Nanobody variants against a gammaproteobacterial TIGR02444 family protein

Target, a TIGR02444 family protein or one domain of it: MCADLWSFALSTYTRPGVEAACLRLQEQGADVCLLLCGAWLEQRGVGCVPERMQALQQIARPWQMQVIEPLRRVRVQWRELAQQDESLAALRERVKALELDAERQLLARLEALVLGWQAGDGVGQPQWLERLATEDAANLDPDALQQLRVEVTGT

Starting nanobody: ELQLVESGGGLVQAGGSLTVSCAASGFTVSDYDMGWSRQAPGKERELVAYISSDGSTSYEDTVKGRFTISRDNAKNTLYLQMNSLKPEDTAMYYCARSGPVFRILIYWGQGTQVTVSG

In silico complex, binder last:
Amino acid sequence: MCADLWSFALSTYTRPGVEAACLRLQEQGADVCLLLCGAWLEQRGVGCVPERMQALQQIARPWQMQVIEPLRRVRVQWRELAQQDESLAALRERVKALELDAERQLLARLEALVLGWQAGDGVGQPQWLERLATEDAANLDPDALQQLRVEVTGT
Amino acid sequence: ELQLVESGGGLVQAGGSLTVSCAASGFTVSDYDMGWSRQAPGKERELVAYISSDGSTSYEDTVKGRFTISRDNAKNTLYLQMNSLKPEDTAMYYCARSGPVFRILIYWGQGTQVTVSG
């Protein structure tokens, strides 16, 4: 059991099929950092209730829209240009590092929020992953979400 | 299934050269950022050389000019050419690939031992 969210996220991400599932979900607009936070809360036995989901979303949505997505868009848009321009390639590498730092910062903010949430208080549903995913979009690939579910619950 | 298999390590005298290889399967090496890290006894793993999917390279300061990272897309293989080897280069060398969501070197091989005597 990982003591911190960052270690949990990396450990879970490297399990079979999870990378492909997360990439698919992210391409469809899902916040993979938020989904992995949900999986971490499940591992800790923290119950999912609307108030807790809303608190996570209030941190994650603005950070994703205002910080991570703009950096990601720049990284994507510069890919082909950087192949023909060494100075731009160096700048793009710095953008990739900023995007990663921003993702790690999001996970740190979510972790700080949830530190006071207790397992086993008899409130809420045990499964976060599907509830967080369903709140954001109806268009998520159900096979990708199921693959992530299988690996989170442990095989 | 993703696999990274390093080879080519061994014992070499100071001042010598060695090439280590990383055979990749389950993905195309040119589609991802990749790198070589090393871990000496009692030390933390450190990034030694890095190649982005667009071909840009970078190196840790103490190996610049001595080490060269490259890839052979036809063989789906990553290389690290190590020249002017020093005893301080003794370490387990690991091939690594980034993820597409978390773009950090996160998938690792088992490593190949490089020992520089001198």
């Amino acid at each position: 059991m990982c003591a911190d969210l960052w270690s949990f996220a990396l450990s879970t991400y490297t399990r079979p099929g999870v990378e492909a599932a997360c990439l698919r979900l992210q391409e469809q607009g899902a916040d993979v950092c938020l989904l992995l936070c949900g999986a971490w809360l499940e591992q800790r036995g923290v119950g999912c209730v609307p108030e807790r989901m809303q608190a996570l979303q209030q941190i994650a949505r603005p950070w994703q829209m205002q910080v991570i997505e703009p950096l990601r868009r720049v990284r994507v848009q510069w890919r082909e240009l950087a192949q023909q321009d060494e100075s731009l390639a160096a700048l793009r590498e710095r953008v990739k590092a900023l995007e990663l730092d921003a993702e790690r910062q999001l996970l740190a903010r979510l972790e700080a929020l949830v530190l006071g949430w207790q397992a086993g208080d008899g409130v809420g549903q045990p499964q976060w992953l599907e509830r967080l995913a369903t709140e954001d979009a109806a268009n998520l690939d159900p096979d990708a979400l199921q693959q992530l579910r299988v690996e989170v619950t442990g095989t | 299934e993703l696999q990274l298999v390093e080879s080519g390590g061994g014992l070499v005298q100071a001042g010598g050269s060695l090439t280590v290889s990383c055979a990749a399967s389950g993905f195309t090496v040119s589609d991802y950022d990749m790198g070589w890290s090393r871990q000496a006894p009692g030390k933390e793993r450190e990034l030694v050389a890095y190649i982005s999917s667009d071909g840009s390279t970078s190196y840790e300061d103490t190996v610049k000019g001595r080490f060269t990272i490259s890839r052979d897309n036809a063989k789906n293989t990553l290389y690290l050419q190590m020249n002017s080897l020093k005893p301080e280069d003794t370490a387990m060398y690991y091939c690594a690939r980034s993820g597409p969501v978390f773009r950090i070197l996160i998938y690792w091989g088992q490593g190949t031992q490089v020992t520089v005597s001198g």

The site lay on the target's helices, and the binder's CDR3 covered much of it. Binder P100, V101, F102, I104, I106 and Y107 rested on a largely nonpolar surface around target Y13, while binder R97 paired with target E19. On the more charged side, binder D33 (CDR1) formed a salt bridge with target K96, and binder Y50 (CDR2) hydrogen-bonded to target E93. Numbering is sequential along each chain and follows no antibody scheme. All structures and binding effects are model predictions, and experiments might show otherwise. The starting nanobody was the first working design.

Design 1. The CDR3 pair V101L/I106F greatly weakened predicted binding. Binder V101 had nestled among target Y13, C22, L23, Q26 and V32, its backbone hydrogen-bonded to Y13, and binder I106 had lain against target L10, Y13 and T14. Both mutations added bulk where the fit may already have been close. The variant could not be placed reliably on the target, and neither mutation was kept.

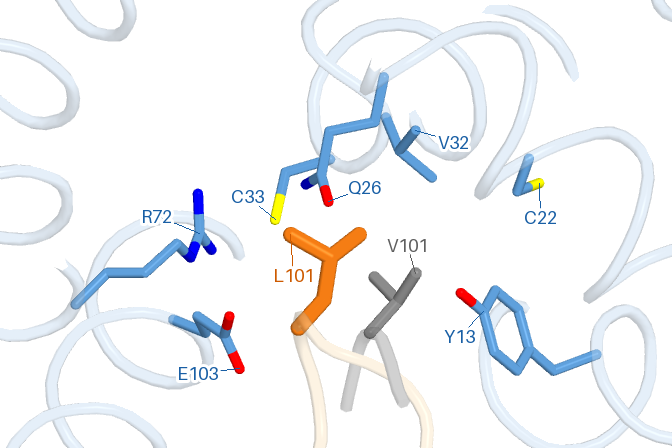
Binder V101L near target Y13, C22, Q26 and V32, with the old side chain gray, the new one orange and target residues blue. The close-ups each come from a single predicted structure, whose polar contacts are dashed; the text counts only contacts that most of the models share.

Design 2. Carrying F102R/Y107R in CDR3, the binder was predicted to attach far less firmly. Binder F102 had sat against target Y13, C33, L36 and E103, while binder Y107 had covered target Y13, T14 and E19 and hydrogen-bonded to the last. Despite the nearby glutamates, flexible, charged arginines probably could not replace the packing of these rings. No dependable bound structure emerged, and the working design stood.

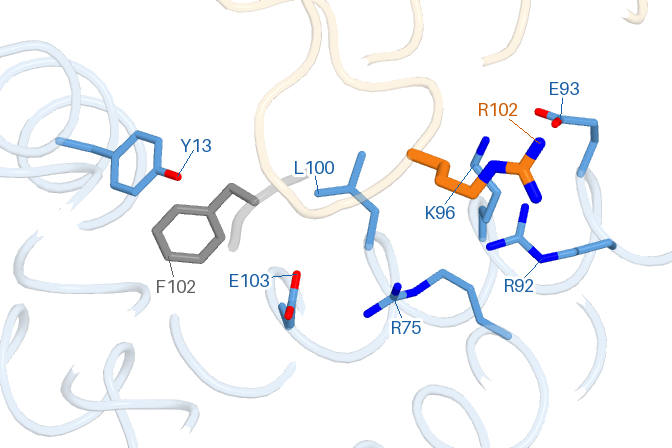
Binder F102R, overlaid on the earlier pose, near target Y13, L100 and E103.

Design 3. When I106F was made alone, the binder was expected to bind far worse. This mutation from design 1 was thus enough by itself to leave the binding mode uncertain. A rigid phenyl ring may have fitted poorly where isoleucine had met target L10, Y13 and T14. The isoleucine stayed.

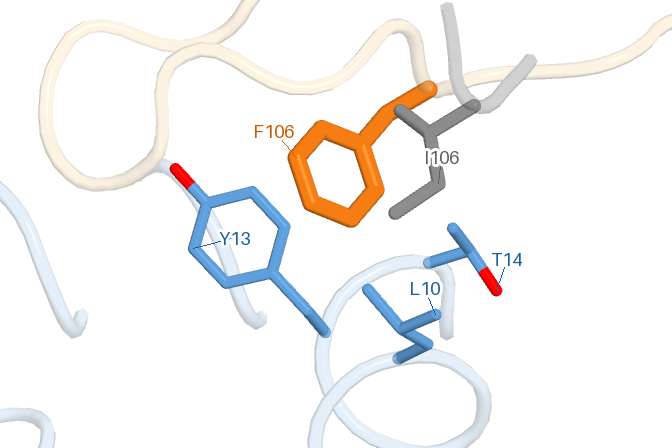
Binder I106F beside target L10, Y13 and T14.

Design 4. Next came F102R/Y107W, which sharply reduced predicted binding and was discarded. Binder position 107, which had faced target Y13, T14 and E19, remained aromatic this time, yet the complex was again poorly defined. Suspicion fell on the shared F102R, which would bring a charge toward target C33 and L36, although tryptophan could have carried its own cost.

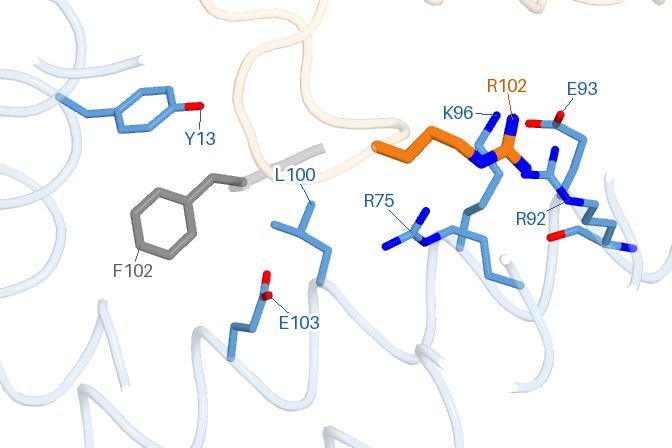
Binder F102R, superimposed on the earlier pose, with target Y13, K96, L100 and E103.

Design 5. With G99Y in CDR3, the modelled binder held on far less firmly. Binder G99 had only grazed target Y13 and E19, so there was little direct contact to lose. Glycine takes little room and allows backbone angles that other residues resist, and either property may have mattered to the loop. The variant gave no trustworthy structure to settle this and was dropped.

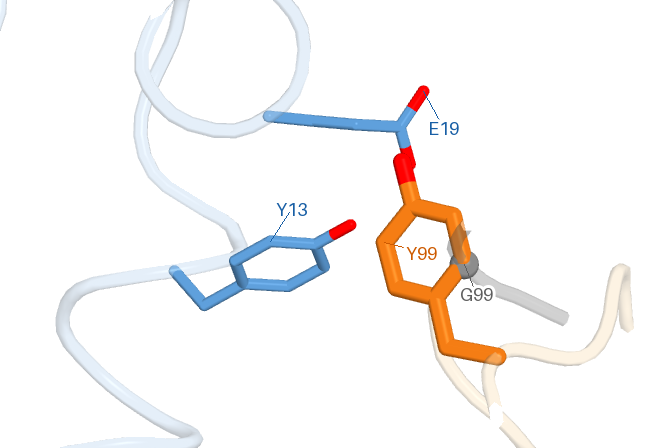
Binder G99Y, laid onto the earlier pose, beside target Y13 and E19.

Design 6. When V101F/F102I was introduced, computed binding was much worse. The pair effectively moved the ring one residue earlier in CDR3. That plausibly crowded the valine's place by target C22, L23 and V32 while underfilling the phenylalanine's place by target C33 and L36, though the new geometry was too uncertain to tell. Hydrophobicity alone seemed insufficient, and both original residues were retained.

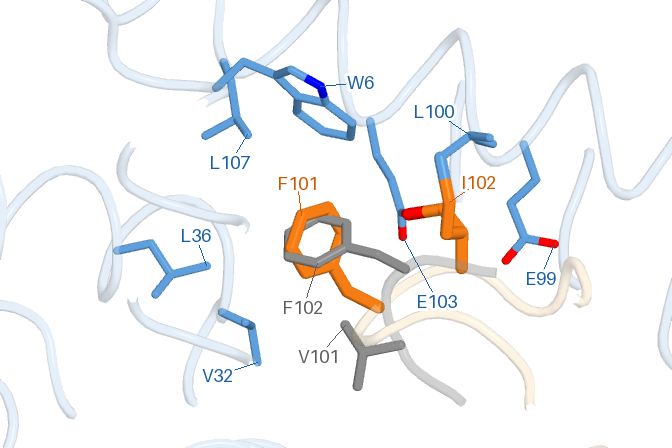
Binder V101F/F102I near target W6, V32, L36 and L100.

Design 7. The CDR3 combination G99K/R103Y lowered predicted binding steeply. Binder R103 had leaned on target R75, close to the positive charges of both R75 and K96, and tyrosine removed that mismatch. However, the binder also lost G99, as in design 5, and again found no convincing placement. Losing the glycine could have explained the result, leaving the tyrosine's effect unknown. Neither mutation went forward.

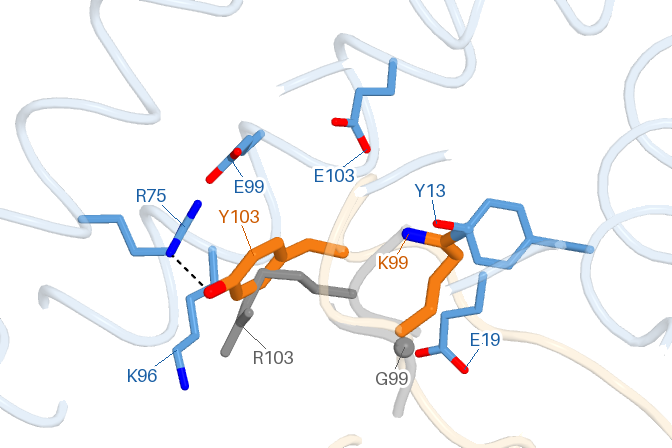
Binder G99K/R103Y with target Y13, E19, R75 and K96.

Design 8. Carrying D54T/R103D, the binder was predicted to attach more firmly. In CDR2, binder D54 had sat near the like charge of target E93, whereas the neutral threonine rested against target Q83. In CDR3, aspartate replaced the arginine beside target R75 and K96 and formed a salt bridge with K96. Binder Y50 also gained packing against target E93, and binder F102 against target L100. Relief of repulsion at either position or both probably helped, and this became the working design.

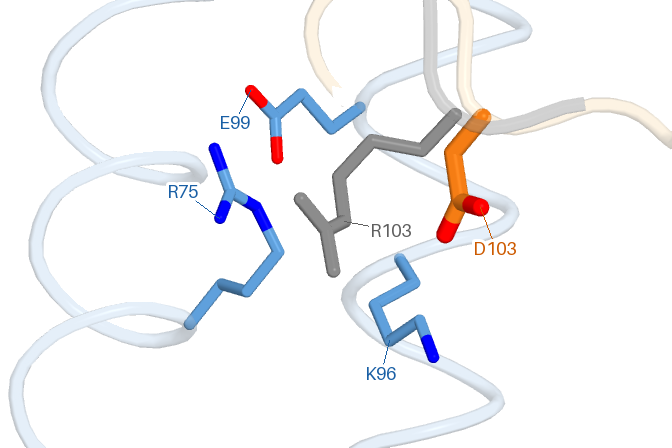
Binder R103D among target R75, K96 and E99.

Design 9. When R97T was made at the base of CDR3, the binder was expected to bind far worse. Binder R97 had formed a salt bridge with target E19, which a short, neutral threonine could not supply. With no clear binding mode remaining after this single mutation, the bridge looked like an anchor, though arginine may also have supported the loop. Binder R97 was kept.

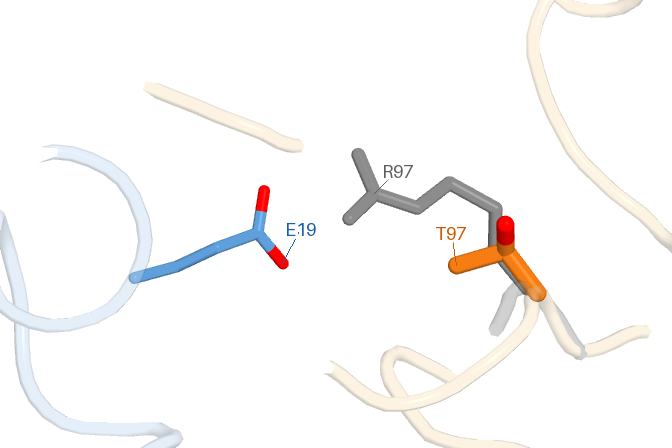
Binder R97T, overlaid on the earlier pose, opposite target E19.

Design 10. Then came P100Y/I106Y in CDR3, which weakened predicted binding. Binder P100 had packed against target E19 and L23; tyrosine kept the L23 contact and made backbone hydrogen bonds to target E19 and R75. Binder Y106 met target Y13 and T14, where isoleucine had met L10 and T14. Binder I104 picked up target L10, but binder Y50 lost its hydrogen bond and packing with target E93, and binder V101 lost target L23. The rings were apparently accommodated at a cost elsewhere, and the pair was set aside.

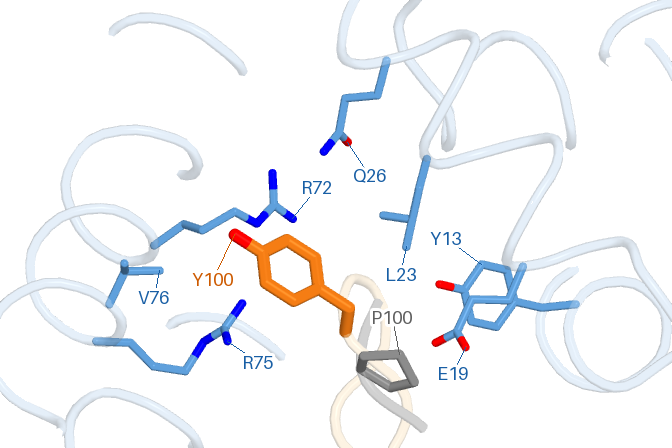
Binder P100Y near target E19, L23 and R75.

Design 11. Bearing S53Q/G99W, the modelled binder attached much less firmly and lacked a well-defined position. Binder S53, in CDR2, had made no lasting target contact, and binder G99 had only brushed target Y13 and E19. Given design 5, the large ring in place of glycine was the likelier cause, though S53Q was not tested alone. The working design was unchanged.

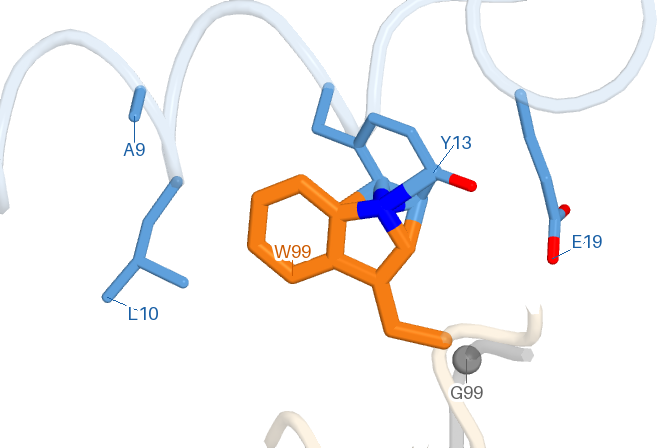
Binder G99W beside target A9, L10, Y13 and E19.

Design 12. Once Y32A/F102Y was made, predicted binding was far worse. Binder Y32, in CDR1, had scarcely reached target E19, whereas binder F102 had been surrounded by target W6, Y13, C33, L36, L100 and E103. A hydroxyl may have been costly to bury in that mostly nonpolar pocket, or alanine may have removed support within the nanobody. No reliable complex was available to distinguish these, and both mutations were dropped.

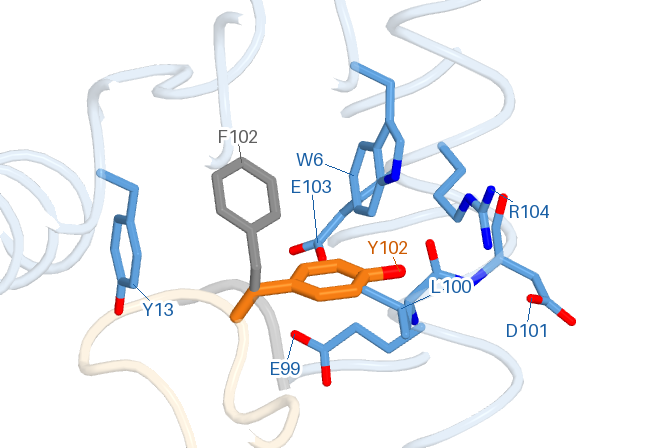
Binder F102Y, superimposed on the earlier pose, among target W6, Y13, L100 and E103.

Design 13. The CDR3 pair D103L/I106L improved predicted binding. Binder position 103 gave up its salt bridge with target K96 and instead packed against target R75 and K96, presumably along their hydrocarbon stems. Binder L106 kept the isoleucine's contacts with target L10 and T14 and added Y13, while binder V101 regained target Q26. Better packing seemed to outweigh the lost charge pair, although neither leucine could be credited separately. Both entered the working design.

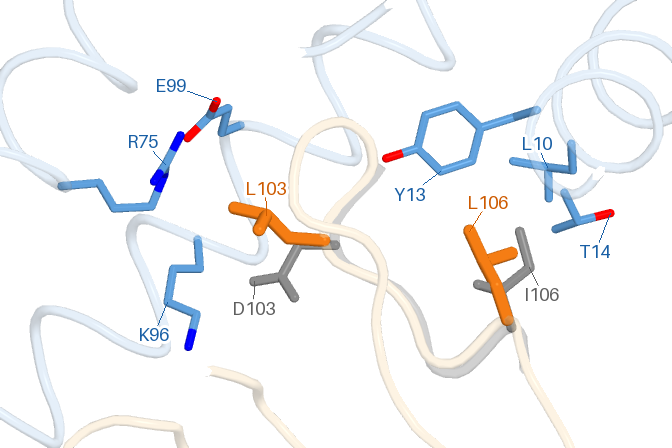
Binder D103L/I106L with target L10, Y13, T14, R75 and K96.

Design 14. Carrying P100A, the binder was predicted to hold the target more firmly. Alanine preserved the proline's packing against target E19 and L23 and added backbone hydrogen bonds to target Y13 and E19. Proline has no amide hydrogen and restricts the backbone, so replacing it probably let the loop make these bonds without adding bulk. The mutation joined the working design.

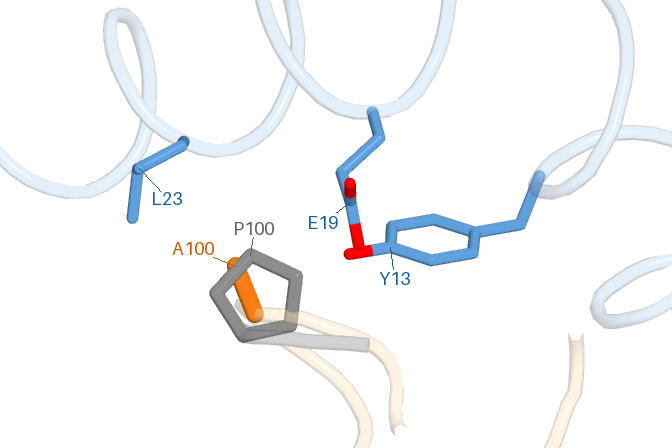
Binder P100A beside target Y13, E19 and L23.

Design 15. When A100R/F102Y was introduced, the binder was expected to bind much worse, and its placement became uncertain. Arginine put a long, charged chain where binder A100 had fitted against target E19 and L23. Tyrosine again added a hydroxyl to the ring enclosed by target residues including V32, C33, L36 and L100. The parallel with design 12 pointed toward F102Y without clearing the arginine. Neither was kept.

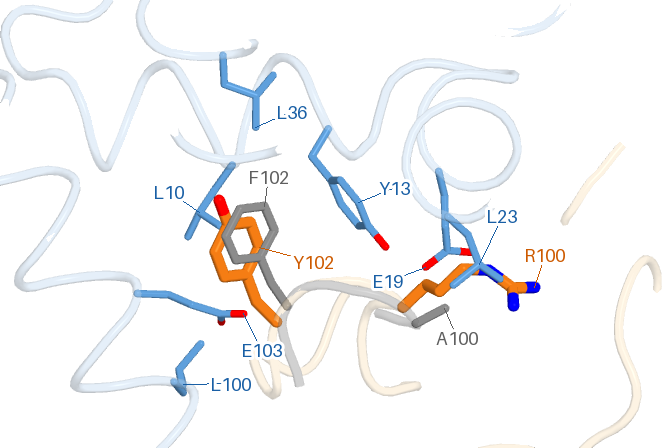
Binder A100R/F102Y, laid onto the earlier pose, near target E19, L23, L36 and L100.

Design 16. The CDR3 combination S98N/A100G left predicted binding about the same. Binder residue 98 only skimmed target E19, whether serine or asparagine. Binder G100 kept the backbone hydrogen bonds to target Y13 and E19 but lost the alanine's packing, and binder Y107 lost its hydrogen bond to target E19. This suggested that the backbone mattered more than the methyl group at binder position 100, unless asparagine had compensated. The working design stayed as it was.

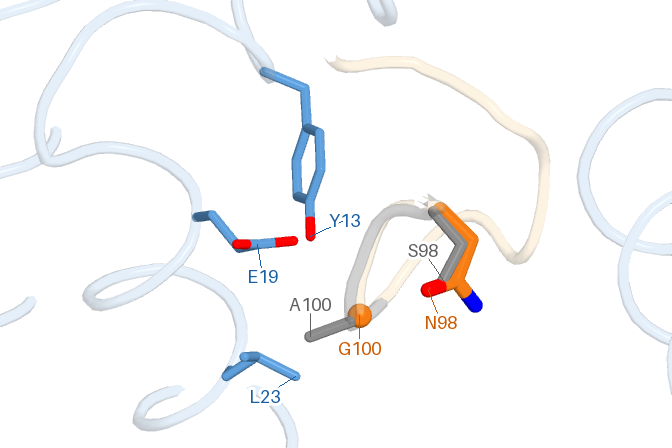
Binder S98N/A100G with target Y13, E19 and L23.

The best overall was design 14, which carried D54T/P100A/R103L/I106L relative to the start. It was predicted to bind far better than the starting nanobody, with a confidently modelled interface.

Final sequence: ELQLVESGGGLVQAGGSLTVSCAASGFTVSDYDMGWSRQAPGKERELVAYISSTGSTSYEDTVKGRFTISRDNAKNTLYLQMNSLKPEDTAMYYCARSGAVFLILLYWGQGTQVTVSG

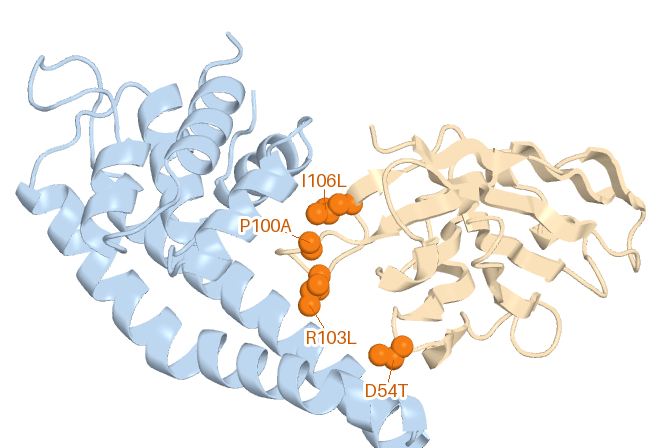
The whole final complex, with the target pale blue, the binder pale orange and the side chains changed by D54T/P100A/R103L/I106L as orange spheres.

For this target, the predictions favored a closely fitted, nonpolar CDR3: binder V101 against target C22, L23 and V32, binder F102 in the pocket by target C33, L36 and L100, and binder I104 and Y107 alongside. An aliphatic residue suited binder position 106, with leucine spanning target L10, Y13 and T14 in the best design. Around target E19, they favored binder R97 for its salt bridge, glycine at 99, and a small residue at 100 with a backbone free to hydrogen-bond.

On the charged side, the preferred designs kept binder D33 and Y50 near target K96 and E93, placed a neutral threonine at binder 54, and had aspartate or, in the best design, leucine at binder 103, though the evidence at 54 and 103 came from paired mutations. The predictions argued most directly against losing binder R97, adding bulk at binder 99, or placing phenylalanine at binder 106. Paired mutations also cautioned against enlarging binder V101, replacing binder F102 even with tyrosine, and setting like charges opposite the target at binder 54 and 103.